The target was an M23 family metallopeptidase from Bacillus. Its site comprised an exposed β-strand edge and neighbouring loops bearing both charged and nonpolar side chains.

Target sequence: MKVYCRQFYKIYCRHPFNTSQRVRVAQDCHTGHQGAKDLNFVMPDGKPMPLGTPVFAMESGTVAEVRRGLPPSPTSAGLPNNVVIKGSDGFYTEYAHITPGKRPNPFTPGSAMFWYYYNKPLTIGNFIKEGDLLGWVDNSGHTIGDPVIHIGRYDPGDARTLHDRPSPCNWYIHGVDAPYIDPFCDPGAYSGWAGPGGS

Starting minibinder, 77 residues: MYLFETKSRDGEVVIKLVIAPGYELSEEEKRDLEEGFKELLEYLIEKGYDEEKAREAIRRLEEFLKNRKSSIEIRLS

The binder's first strand paired with the target's backbone between Ala64 and Leu70, while its first helix lay across target residues Lys120 to Gly125. All structures and binding effects described here were predicted by computation, not measured.

The first round's binder edits, Thr6→Ser and Arg68→Gly, were expected to help, and the variant became the incumbent, the best design so far. Ser6 kept threonine's backbone hydrogen bond to target Val66 and its contact with Ile124, while binder position 68 made no lasting contact in either form. The contacts left the gain unexplained.

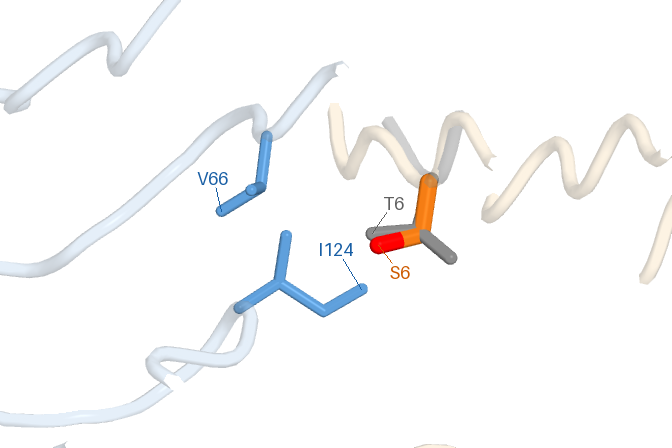
Thr6→Ser beside target Val66 and Ile124, with the old side chain gray, the new one orange and target residues blue. These views use one predicted model apiece and draw its polar contacts as dashes; the text counts only contacts that most of the models share.

Phe4→Glu with Glu42→Gly was expected to hurt severely. Phe4 had paired with the backbone of target Arg68, Glu42 had no steady partner, and the variant could not be placed reliably. Both edits may have weakened the fold, since glutamate suits strands less than phenylalanine and glycine destabilizes helices.

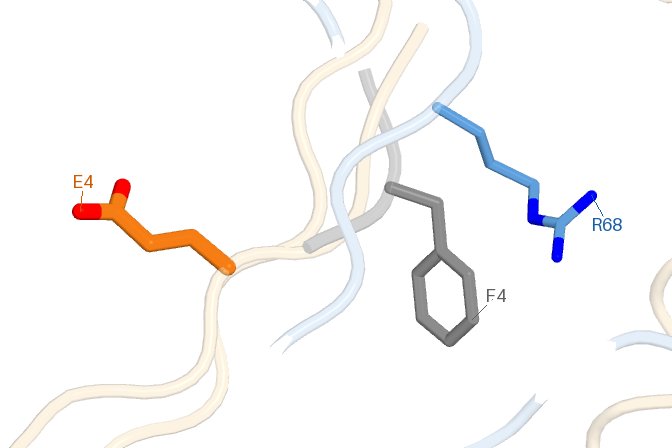
Phe4→Glu near target Arg68, overlaid on the earlier pose.

Phe4→Tyr and Ser8→Thr were also expected to hurt badly. The original residues had formed backbone hydrogen bonds with target Arg68 and Ala64, respectively. Although both edits were conservative, no dependable pose emerged to show which was responsible.

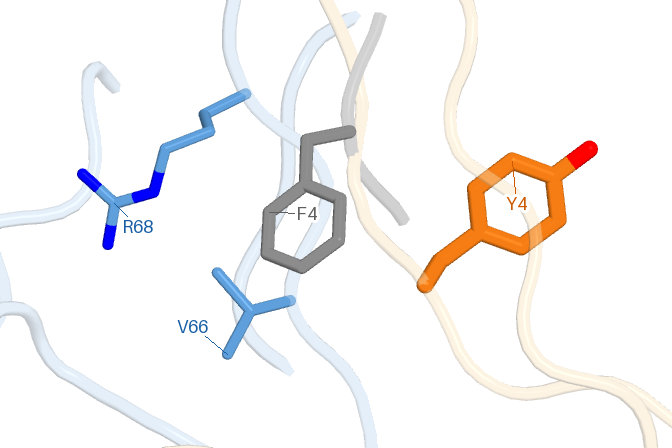
Phe4→Tyr near target Val66 and Arg68, overlaid on the earlier pose.

Round four brought Glu35→Tyr and Leu40→Ala, a pair expected to hurt greatly. Glu35 had rested against target Pro121 and Leu40 against Ile124, but the variant's placement was uncertain. Shortening the leucine plausibly removed nonpolar support for the helix, though the tyrosine could have contributed.

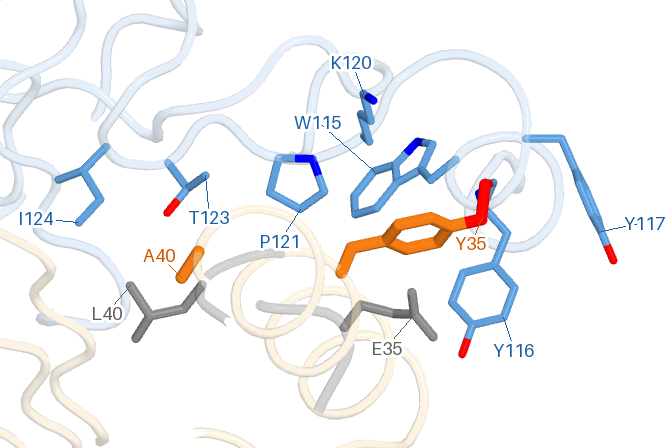
Glu35→Tyr and Leu40→Ala with target residues including Lys120, Pro121 and Ile124.

Leu3→Arg with Glu35→Asp was expected to make little difference, and the incumbent stayed. Arg3 kept leucine's contacts with target Arg67 and Leu70 and reached Leu79, perhaps offsetting repulsion from Arg67. Asp35 still touched target Pro121.

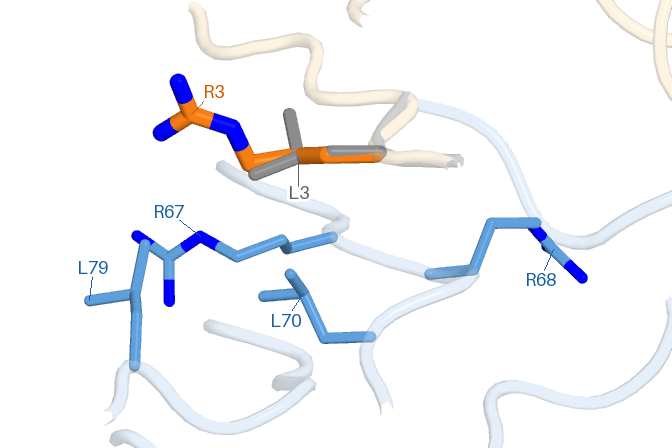
Leu3→Arg among target Arg67, Arg68, Leu70 and Leu79.

In round six, Glu39→Lys and Leu40→Ala were expected to hurt sharply. Glu39 had formed a salt bridge with target Lys120 and leaned on Thr123, while Leu40 had met Ile124. No credible pose remained; charge reversal beside a lysine and lost nonpolar bulk were both plausible causes.

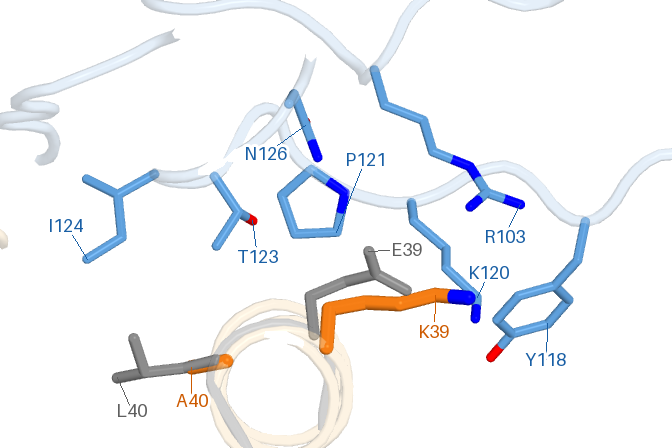
Glu39→Lys and Leu40→Ala near target Arg103, Lys120, Thr123 and Ile124, overlaid on the earlier pose.

Next came Phe4→Leu and Glu5→Arg, expected to hurt heavily. Phe4 had taken part in strand pairing, and Glu5 had formed a salt bridge with target Arg67, which an arginine might repel. The variant could not be positioned with confidence, as with every replacement of Phe4, although none was tested alone.

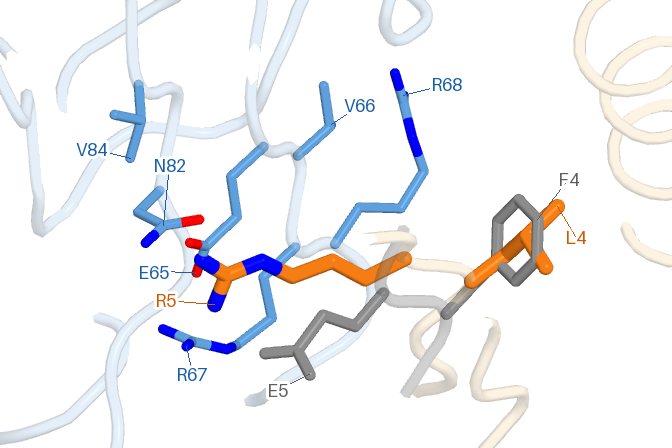
Phe4→Leu and Glu5→Arg near target Glu65 to Arg68, overlaid on the earlier pose.

Glu39→Asp combined with Glu42→Trp was expected to hurt a great deal. The shorter Asp39 stopped packing against target Lys120 but kept that salt bridge and the Thr123 contact, and also paired with Arg103. Trp42, like the glutamate, found no steady partner. These modest differences did not account for so large a loss.

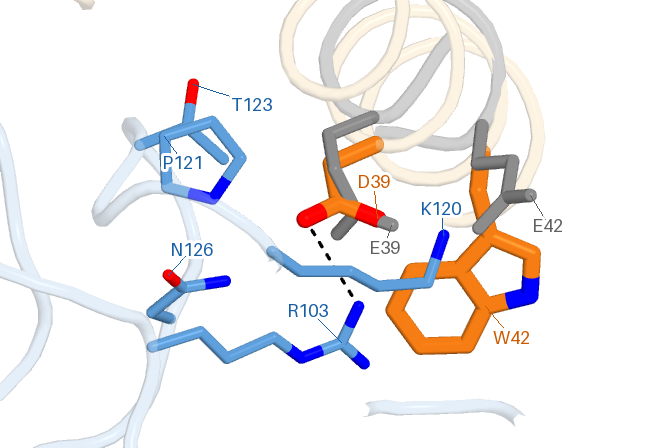
Glu39→Asp and Glu42→Trp with target Arg103, Lys120 and Thr123.

Round nine combined Leu3→Glu, Glu5→Tyr and Gly36→Ile, which were expected to help and were carried forward. Glu3 formed a salt bridge with target Arg67 while still touching Leu70. Tyr5 gave up its predecessor's bridge but lay against target Arg67 and hydrogen-bonded to Glu65, where like charges had faced each other. Gly36 had only grazed target Pro121, whereas Ile36 nestled against Arg68, Pro121 and Thr123. Binder Val13 lost touch with target Ile124. Better charge matching and a filled gap probably contributed, but no edit was isolated.

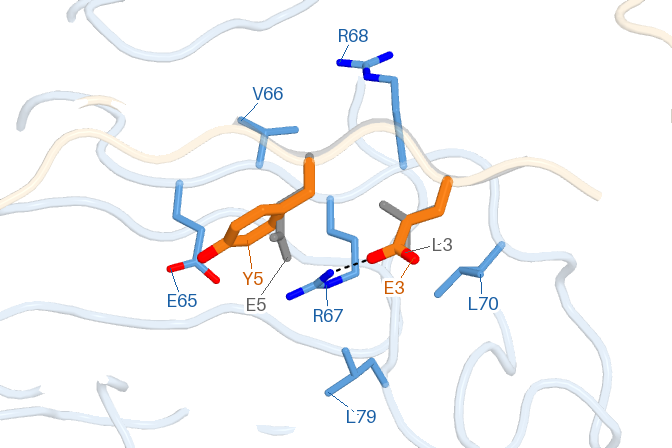
Leu3→Glu and Glu5→Tyr beside target Glu65, Arg67 and Leu70.

Ile36→Val and Tyr43→Phe were expected neither to help nor to hurt, and were not kept. Val36 held target Pro121 but lost Arg68 and Thr123, while Phe43 covered Ile124 and Gly125 as tyrosine had. Isoleucine's extra reach and tyrosine's hydroxyl both seemed dispensable.

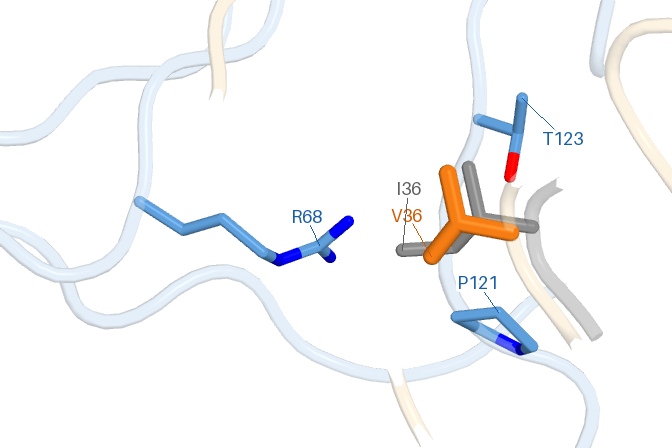
Ile36→Val beside target Arg68, Pro121 and Thr123.

Together, Tyr5→Ser, Ser6→Leu and Glu39→Pro were expected to hurt severely. Positions 5 and 6 lost their hold on the target strand, and Pro39 merely brushed target Met113 where glutamate had bridged to Arg103 and Lys120. Binder Met1 and Glu35 also lost their respective links to target Leu70 and Lys120. Proline may have distorted the helix, and leucine may have crowded the paired strands.

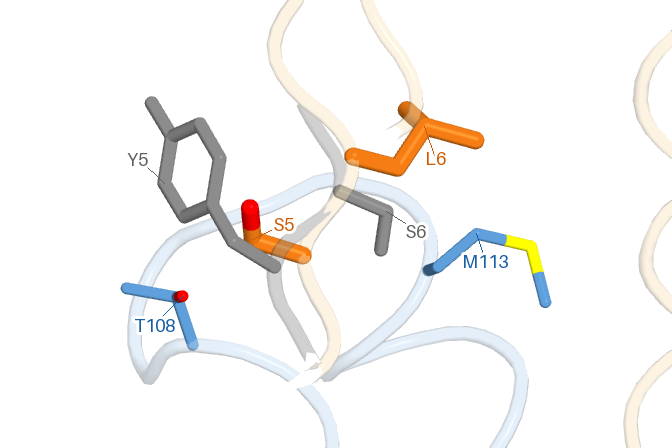
Tyr5→Ser and Ser6→Leu near target Thr108 and Met113, with the old binder overlaid on the new pose.

Round twelve, with Glu3→Thr, Ser8→Glu and Ile36→Gly, was expected to hurt greatly. Thr3 kept target Leu70 but lost Arg67, and Gly36 scarcely reached Pro121. Glu8 preserved the backbone bond to target Ala64. Elsewhere, binder Tyr5 lost its hydrogen bond to target Glu65, while binder Val13 regained target Ile124. Thinner packing at positions 3 and 36 was a likely contributor.

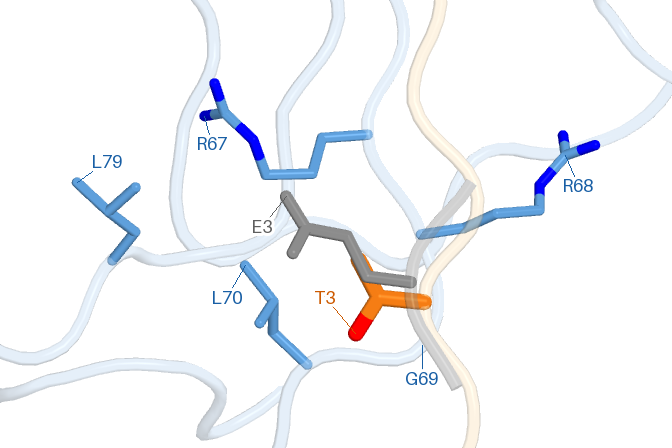
Glu3→Thr near target Arg67, Leu70 and Leu79.

Lys7→Ser and Ser8→Val, expected to help, produced a new incumbent. Ser7 touched target Glu65 as lysine had. Val8 retained the backbone bond to target Ala64 and added packing against Ala64 and Ile124. A strand-favoring, nonpolar side chain plausibly suited this patch, although Ser7 could share the credit.

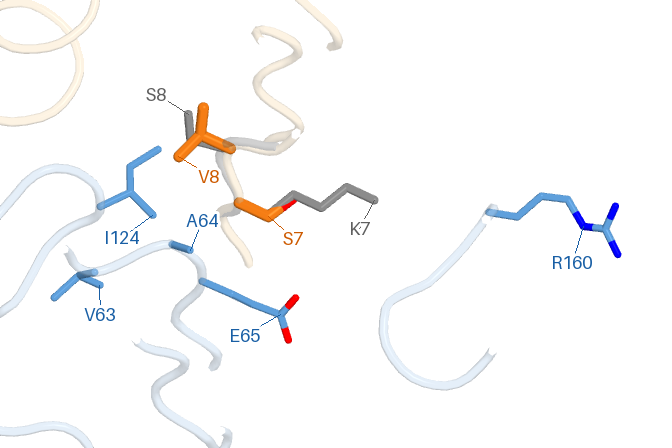
Lys7→Ser and Ser8→Val beside target Ala64, Glu65 and Ile124.

Tyr5→Glu with Ser6→Leu was expected to hurt badly. The binder adopted a different pose: position 5 moved from target Glu65 and Arg67 to Arg68, and position 6 exchanged its backbone partner, target Val66, for Arg68, lying against Gly69 instead of Ile124. Both Leu6 variants had thus lost the original pairing, suggesting limited room there, though both also lacked Tyr5.

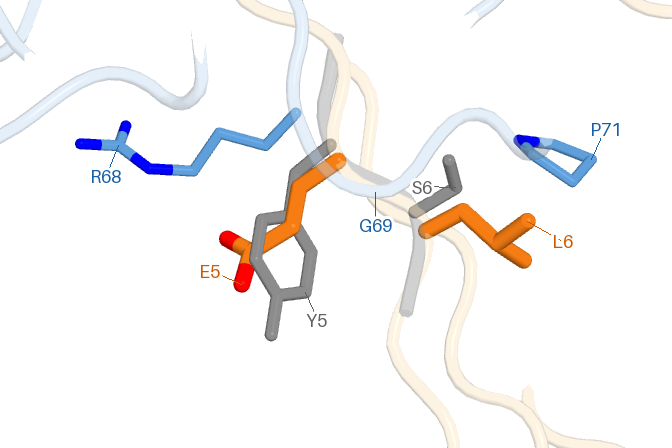
Tyr5→Glu and Ser6→Leu near target Arg68, Gly69 and Pro71, with the old binder overlaid on the new pose.

Little change was expected from Glu3→Asn and Arg9→His, so the incumbent stood. Asn3 replaced the salt bridge to target Arg67 with a hydrogen bond. Arg9 had bonded to the backbone of target Gly157 and Thr161; His9 instead bonded to target Tyr92 and the Ala159 backbone, resting against Tyr92, Thr161 and Leu162. Binder Tyr2 gained a backbone bond to target Gly69, while binder Asp32 lost its bridge to target Lys102. The exchanges apparently balanced.

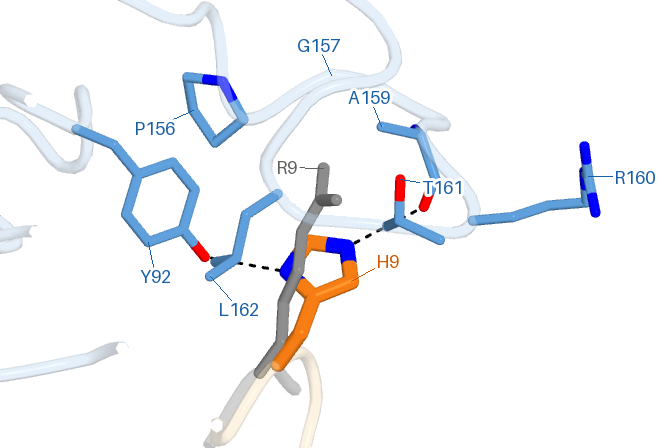
Arg9→His among target Tyr92, Gly157, Ala159, Thr161 and Leu162.

Met1→Ala and Glu3→Asn were expected to leave binding much as it was, and were not adopted. Ala1 kept target Pro71 but lost Leu70, and Asn3 again hydrogen-bonded to target Arg67, suggesting that a charge was unnecessary. On the binder's helix, Glu39 gained target Pro121, while Asp32 and Leu40 lost target Lys102 and Thr123, respectively.

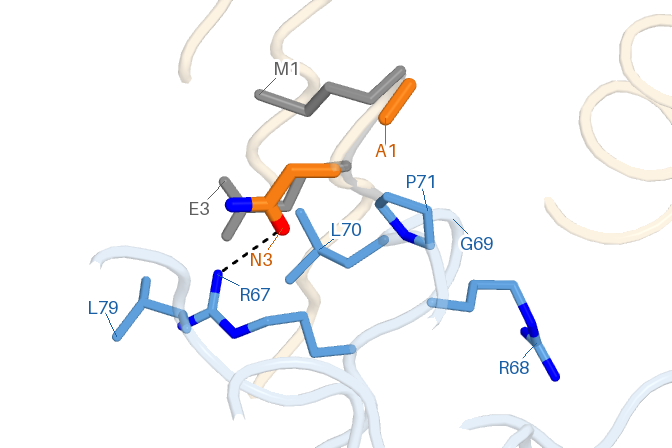
Met1→Ala and Glu3→Asn beside target Arg67, Leu70 and Pro71.

The best design came from round thirteen and carried Leu3→Glu, Glu5→Tyr, Thr6→Ser, Lys7→Ser, Ser8→Val, Gly36→Ile and Arg68→Gly. It was predicted to bind far better than the start, with a confidently modelled interface.

Final sequence: MYEFYSSVRDGEVVIKLVIAPGYELSEEEKRDLEEIFKELLEYLIEKGYDEEKAREAIRRLEEFLKNGKSSIEIRLS

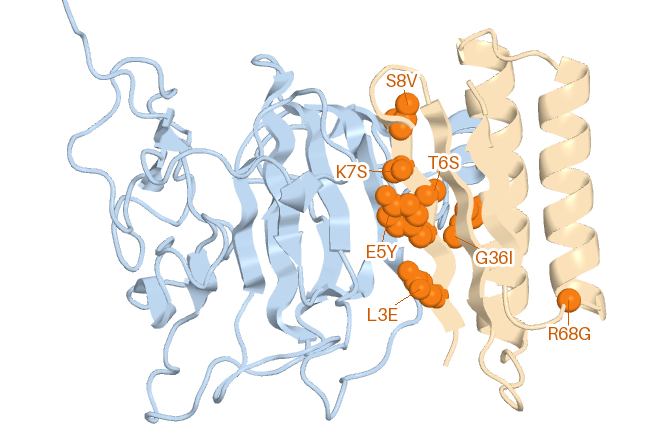
The final complex, with the target pale blue, the binder pale orange and side chains that differ from the start as orange spheres.

The predictions favored a binder strand pairing with the target's edge through positions 2, 4, 6 and 8, with phenylalanine at 4, a small residue at 6 and valine at 8. Between these, they favored tyrosine at 5 beside target Glu65, and glutamate or asparagine at 3 to engage target Arg67. On the helix, they favored a branched nonpolar residue at 36 over target Pro121, glutamate at 39 facing target Arg103 and Lys120, and leucine at 40 with an aromatic ring at 43 against target Ile124. Positions 1 and 9 tolerated the alternatives tried. The changes to avoid, all inferred from combined edits, were replacing Phe4, putting leucine at 6, stripping bulk from 36 or 40, and placing a positive charge at 5 or 39 or a proline within the helix.